Substitutions in a minibinder against a Chloroflexota cupin domain protein

The target is an (S)-ureidoglycine aminohydrolase cupin domain-containing protein from Chloroflexota.

Target sequence: MNASRQNITSTTVSETNLDPWPIGKENILSGDAEAYGTVLWQSKDKLLCNGVWSCTAGKFNWEYTWNETFYLTQGKMTISVNNAESTEYNAGDLVFIPNGTSTTWTIIEPVRKVFHLESETPLEF

Starting binder: VKFNYNFDGLSSEELLEQVKAALKELKESKEPGTAKAFRRVLRYLYERGLKEKAYEAWEEFMKLQ

Co-folded model of the target and the binder:
């Protein structure tokens, strides 16, 4: 198919419509932690993708199987690595989490972020 | 992709049956855009207060990926 025609893709992050993107219940530790998101663009080999994600207040675990770069546009949260001391992140923060990291996220004020993922295996989003 | 689900005008019971059928079709699909369509269908369950069913459906879908 002629999917090779490349166009600039874009979205206004604060206004992007997001669909439910549930966090697995086994990962939720407390609160609602209702997540939503969309993929803006994905590479042909599916190893790269980016988009917008949001989440309401809550706490959850996430075992990383990809590299994630994200920019927090709204909200307040913390991340703990291997149950160590948490680090607080706020709107305006750019964060990188490498593949293999065991994290616990605490969403204090509902967040919205732009993300870019890099994976060694195809991402199915 | 060819996923064009329209659930307008359905009773709550009809909506749930159509959503179930759509989610089943999507679990069996290999087409590009299947996951995005799946999440969009989940919105109908959220709108009816059926988030637990949505969580279950998504978990099953992700296991098939």
């Amino acid at each position: 198919m002629n999917a090779s025609r490349q166009n600039i893709t874009s979205t206004t992050v604060s206004e992007t419509n997001l669909d439910p993107w549930p966090i697995g219940k086994e990962n939720i530790l407390s609160g609602d932690a209702e997540a939503y998101g969309t993929v803006l663009w994905q590479s042909k080999d599916k190893l790269l993708c980016n988009g917008v994600w949001s989440c309401t207040a809550g706490k959850f675990n996430w075992e990383y199987t990809w590299n994630e770069t994200f920019y927090l546009t709204q909200g307040k949260m913390t991340i703990s690595v291997n149950n160590a001391e948490s680090t607080e992140y706020n709107a305006g923060d750019l964060v990188f989490i490498p593949n293999g990291t065991s994290t616990t996220w605490t969403i204090i004020e509902p967040v919205r972020k732009v993300f870019h993922l890099e994976s060694e295996t195809p991402l199915e989003f | 992709v060819k996923f064009n689900y329209n659930f307008d005008g359905l009773s709550s019971e009809e909506l749930l049956e159509q959503v179930k059928a759509a989610l089943k079709e999507l679990k069996e699909s290999k087409e590009p855009g299947t996951a995005k369509a799946f999440r969009r269908v989940l919105r109908y369950l959220y709108e009816r207060g059926l988030k637990e069913k949505a969580y279950e459906a998504w978990e099953e879908f992700m296991k098939l990926q």

All structures and effects described here were computed rather than measured, and each outcome reflects how favorable a predicted interface appeared.

1. With L64M in the binder's third helix, the modelled interface improved over the starting design. Neither leucine nor methionine touched the target consistently, so the contacts did not explain the gain. This variant became the incumbent, the design to beat.

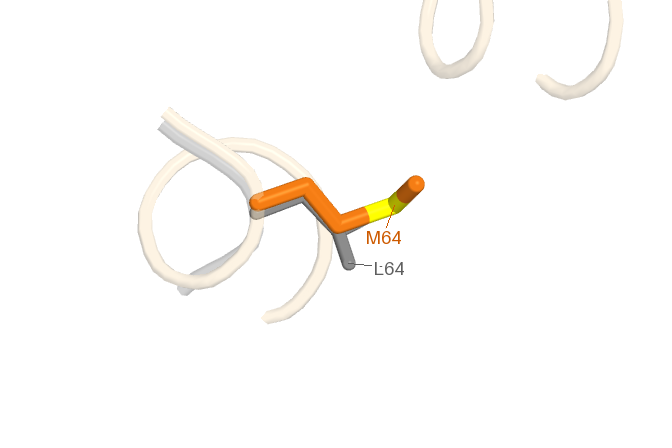
L64M, with no target residue near enough to draw; close-ups show the old side chain in gray, the new one in orange and target residues in blue. In every panel, a dashed line is a polar contact in that particular model; the text goes by what most predictions agree on, which may be fewer bonds.

2. E52D, also in helix 3, left predicted binding essentially unchanged. Aspartate is one carbon shorter than glutamate but kept the salt bridge to target K25, suggesting that either acid could reach this lysine. The incumbent stayed.

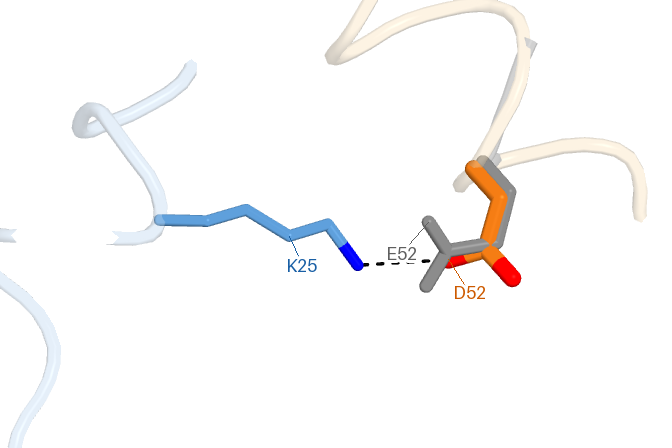
E52D beside target K25.

3. Y46F in helix 2 made predicted affinity much lower. Phenylalanine lay against target P20 and Y36 as tyrosine had, so the local contacts offered little explanation. The losses appeared elsewhere: binder A35 left target F125, binder R39 left target P20, and binder K36 lost its hydrogen bond to the backbone of target V39. The substitution was dropped.

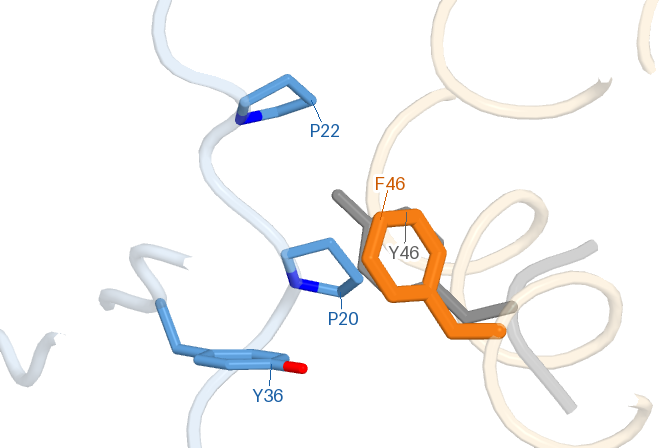
Y46F with target P20, P22 and Y36.

4. A variant combining K27R in helix 1 and A35I in helix 2 came out level in the prediction. Position 27 had no lasting target contact with either residue. The larger isoleucine reached target E124 as well as F125, which alanine already touched, and binder K30 gained contacts with target K46 and E124. Binder L42, however, lost its packing on target P22, possibly offsetting those additions. The incumbent was retained.

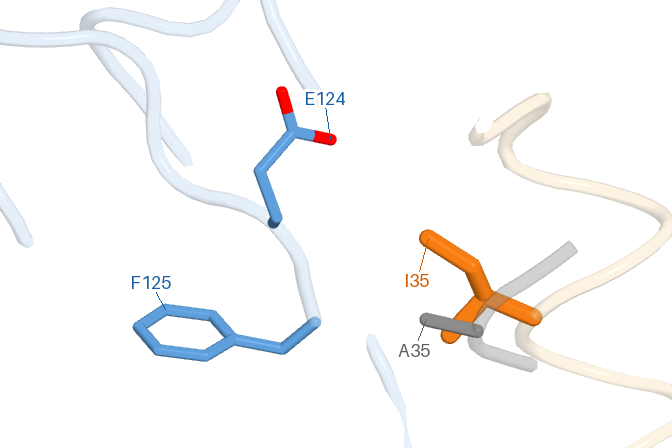
A35I with target E124 and F125.

5. When A35P and L42M in helix 2 were joined by E59D in helix 3, the modelled interface deteriorated sharply. Binder P35 touched target E124 and F125, and new backbone hydrogen bonds formed nearby, although proline can strain a helix. M42 kept only target P22 of the two prolines, P20 and P22, that leucine had covered. D59 still placed a negative charge near target E26. The cost could not be assigned to one substitution, and none was kept.

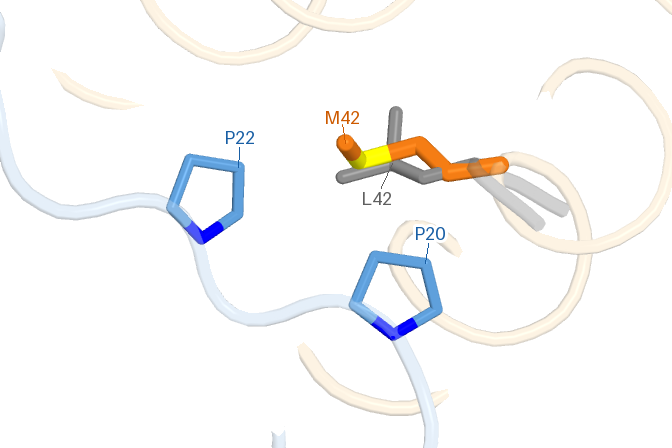
L42M with target P20 and P22.

6. R43N in helix 2, together with W58V and E59Y in helix 3, fell far behind in the prediction. The variant could not be placed reliably on the target, so only the old contacts were informative. Binder R43 had formed a salt bridge with target D19 and rested on P20, while binder W58 had covered target W21 and P22. Neutral asparagine and small valine were probably poor replacements, and any benefit from removing E59's charge near target E26 was hidden. All three were discarded.

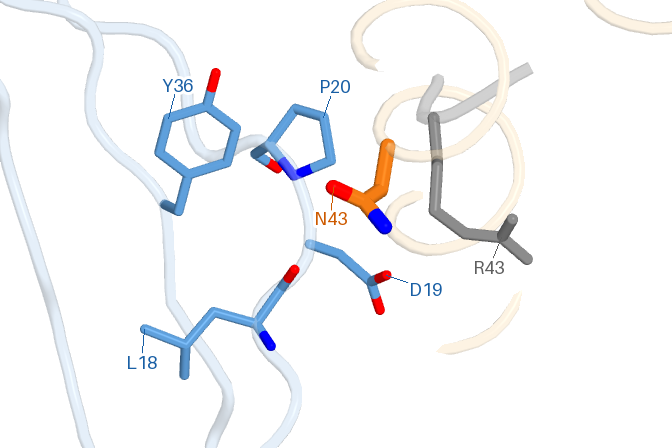
R43N near target L18, D19, P20 and Y36, with the variant overlaid on the earlier design's pose.

7. Pairing A35I with V41L, both in helix 2, gave higher predicted affinity. Binder I35 again touched target E124 and F125, and binder K30 again packed on E124 and made a backbone hydrogen bond to target K46. Binder Q65 added a hydrogen bond to the E124 backbone, while binder K51 lost its packing on target E34. Position 41 made no persistent target contact before or after. Since A35I had brought no gain alongside K27R, L41 may have helped indirectly, perhaps through packing within the binder. Both substitutions entered the new incumbent.

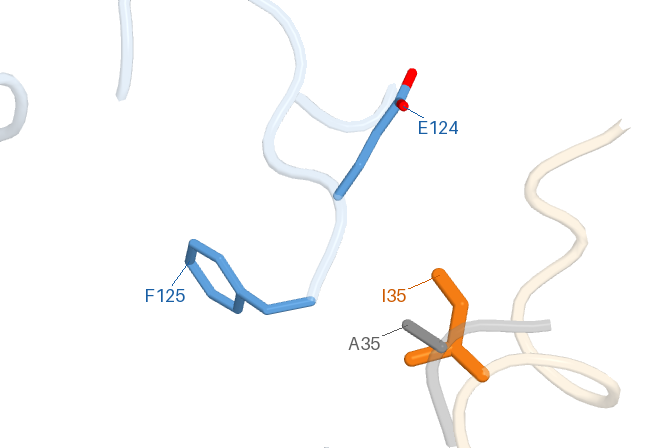
A35I next to target E124 and F125.

8. Predicted binding was greatly reduced by K36I and R40F in helix 2 combined with K51A in helix 3. No dependable binding arrangement emerged. Binder K36 had donated a hydrogen bond to the backbone of target V39, R40 had grazed target D19, and K51 had formed a salt bridge with target E34. The nonpolar replacements could supply neither the hydrogen bond nor the charge, and losing three positive residues plausibly weakened attraction to this acidic surface. The incumbent stood.

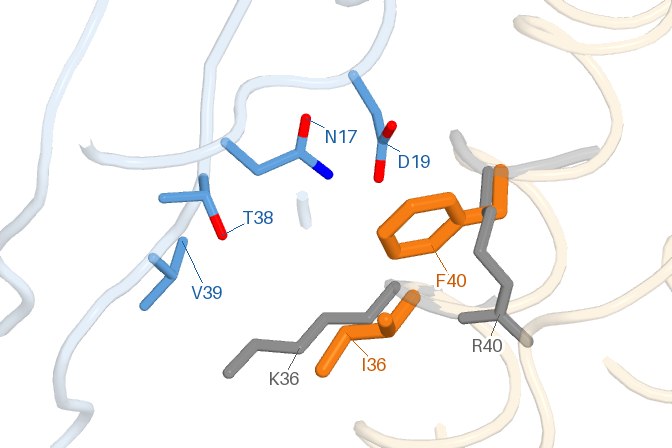
K36I and R40F near target N17, D19, T38 and V39, with the variant overlaid on the earlier design's pose.

9. With G9D in a loop, K27A in helix 1 and R40E in helix 2, predicted affinity was far lower. Positions 9 and 27 remained without stable target contacts, but binder E40 put a negative charge beside target D19, making repulsion a likely contributor. Binder K36 gained a salt bridge to D19, yet binder K30 lost its hydrogen bond to target K46 and its packing on E124. Binder R39 also lost its hydrogen bond to the backbone of target F125. The variant was set aside.

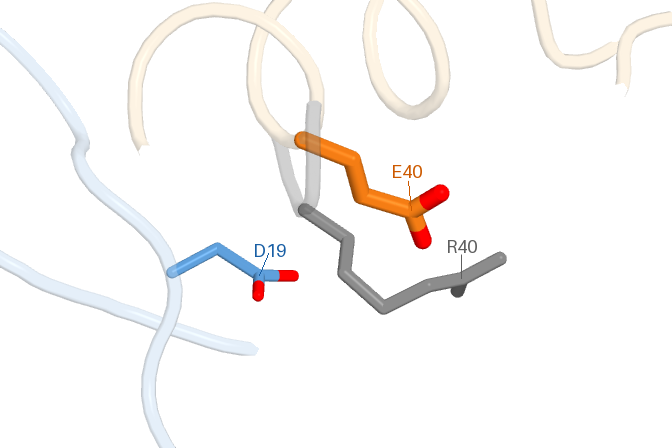
R40E beside target D19.

10. A54G alone, in helix 3, caused a large deterioration of the modelled interface. Neither residue made regular contact with the target, but glycine favors helices much less than alanine and may have loosened the binder. The contacts shifted: binder Y55 and E59 gained hydrogen bonds to the backbone of target I23 and K25, respectively. Meanwhile, binder K30 and R39 lost the same contacts as in the previous variant. Alanine was kept.

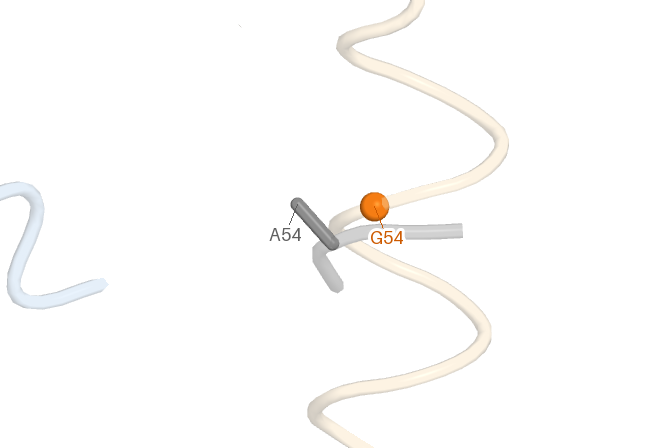
A54G, with no target residue close enough to be shown.

11. The combination of K30Y in a loop, R40H in helix 2 and Q65R at the C-terminus came out far behind in the prediction. Binder K30 had offered a salt bridge and packing to target E124, plus a backbone hydrogen bond to target K46; tyrosine maintained none of these. H40, like arginine, only brushed target D19. R65 preserved the hydrogen bond to the E124 backbone and added packing there, while binder L42 lost target P22. The loss of K30 was a plausible cause, though it was not tested alone. Nothing was carried forward.

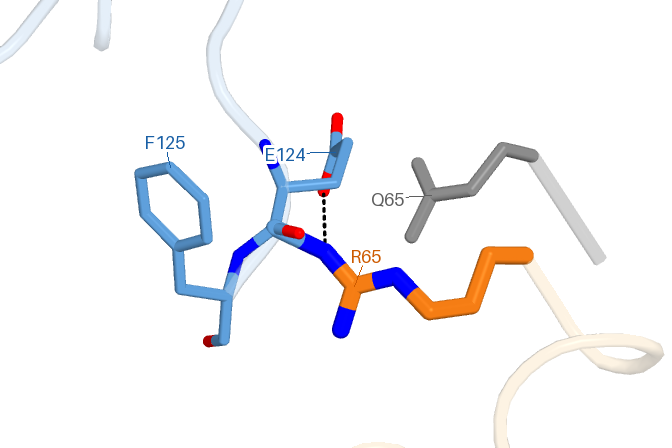
Q65R with target E124 and F125.

12. V19A and E28K in helix 1, with Y46M in helix 2, improved predicted binding. Neither helix 1 position engaged the target before or after. Binder M46 kept the packing on target P20 but gave up Y36, and binder K51 regained its packing on target E34. Flexible, nonpolar methionine may have fitted the proline well, or E28K may have helped by making the binder more positive. Their contributions could not be separated, and all three passed into the new incumbent.

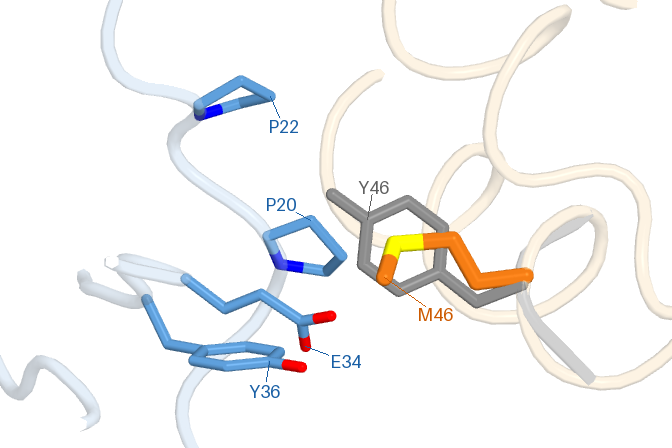
Y46M with target P20, P22, E34 and Y36.

13. After K51R in helix 3, predicted affinity was lower. Arginine preserved the salt bridge to target E34 but lost the packing that lysine made against it. Charge alone therefore seemed insufficient, with the slimmer lysine perhaps fitting better. K51 remained.

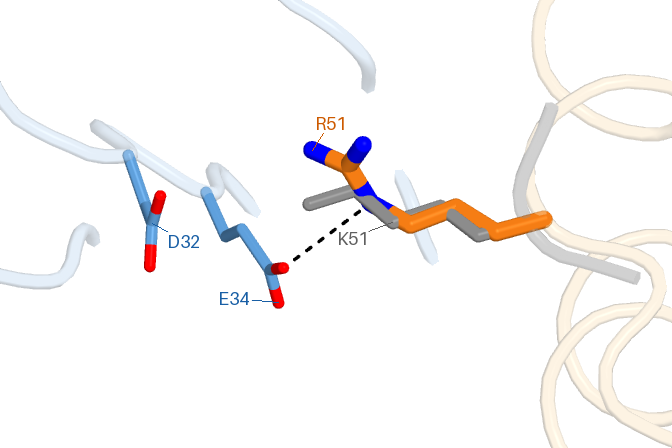
K51R near target D32 and E34.

14. The modelled interface deteriorated markedly with M46Q in helix 2 and F61L in helix 3. Binder Q46 still lay on target P20, although a polar amide may suit that nonpolar ring less well than methionine. L61 lost the faint contact that phenylalanine had with target E124. Binder K30 and Q65 also lost their hydrogen bonds to target K46 and E124, respectively, so F61 might have supported that part of the interface. Neither substitution was adopted.

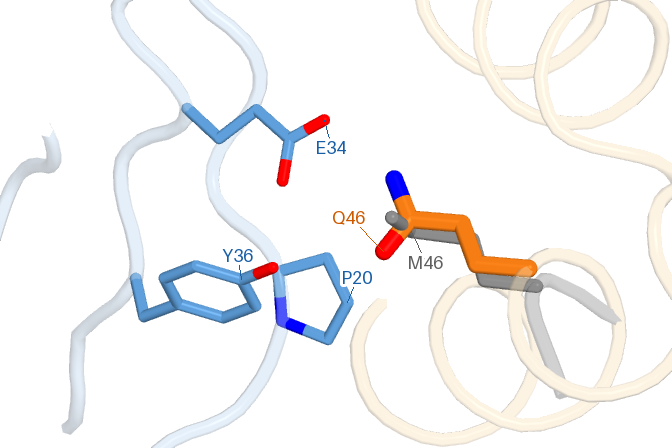
M46Q with target P20, E34 and Y36.

15. R40K in helix 2 plus W58I in helix 3 reduced predicted binding severely. The model found no convincing placement for this variant. Binder R40 had only skimmed target D19, and lysine conserved its charge. Binder W58, by contrast, had packed on target W21 and P22 and hydrogen bonded to the P22 backbone. Isoleucine lacks both the broad ring and its NH donor, making W58I the likelier cause, consistent with the earlier variant containing W58V. The incumbent held.

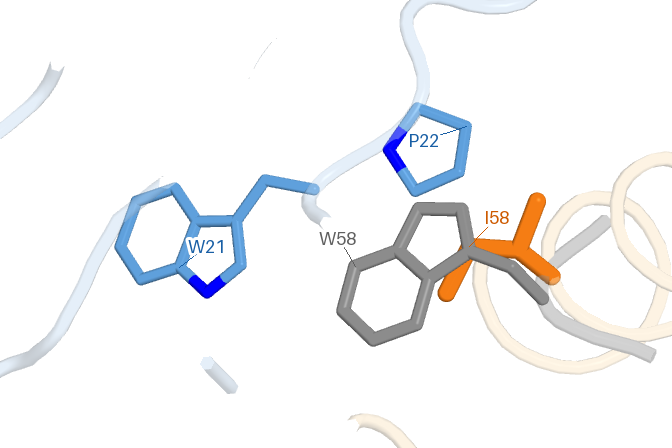
W58I against target W21 and P22.

16. Predicted binding was about the same with K53E in helix 3. Neither side chain had a sustained target contact, which may explain why reversing the charge was tolerated. The substitution was not retained.

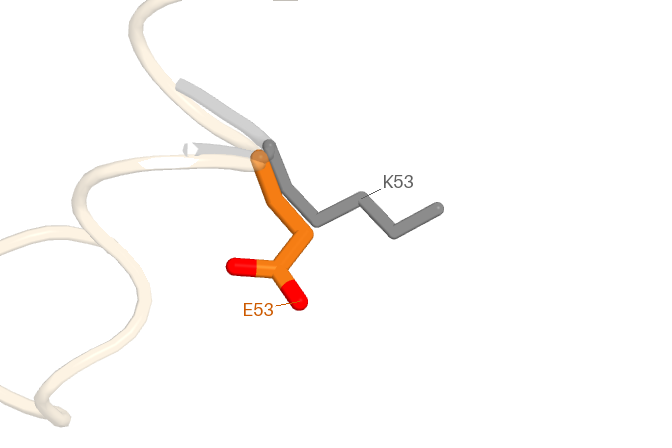
K53E, with no target residue within drawing range.

The best design overall was variant 12, carrying V19A, E28K, A35I, V41L, Y46M and L64M. It came out far ahead of the start in the prediction, and its interface was modelled with confidence.

Final binder: VKFNYNFDGLSSEELLEQAKAALKELKKSKEPGTIKAFRRLLRYLMERGLKEKAYEAWEEFMKMQ

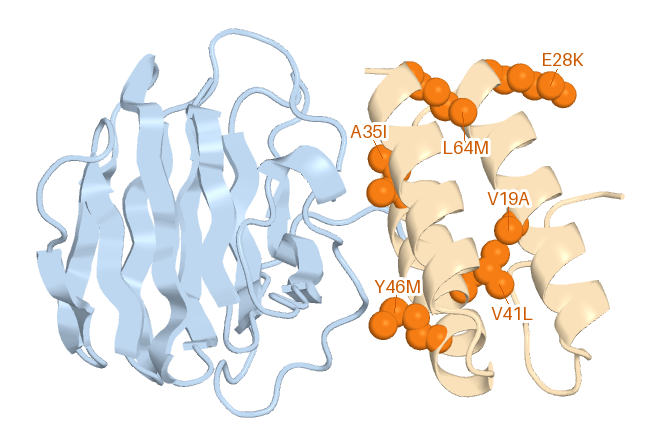
The final complex, with the target in pale blue, the binder in pale orange and side chains that differ from the start as orange spheres.

The predictions favored a binder that covered the target's P20, W21 and P22 loop. Tryptophan at binder position 58 supplied a broad ring and a hydrogen bond, with R39, L42, M46 and Y55 providing further packing. Around this patch, the favored designs paired binder R43 with target D19 and binder K51 with target E34, where lysine outperformed arginine. Binder K36 reached the backbone of target V39. At the target's C-terminal E124 and F125, they used nonpolar isoleucine at binder position 35, lysine at 30, and hydrogen bonds from R39 and Q65.

The predictions argued against phenylalanine at binder position 46 and glycine at 54. Less directly, because other substitutions came with them, they disfavored small aliphatic residues at 58, an acid at 40, glutamine at 46 and the removal of positive side chains facing the target's acids. Positions without target contacts also mattered in the models, as 54 and 64 showed, so similar changes away from the interface should not be assumed neutral.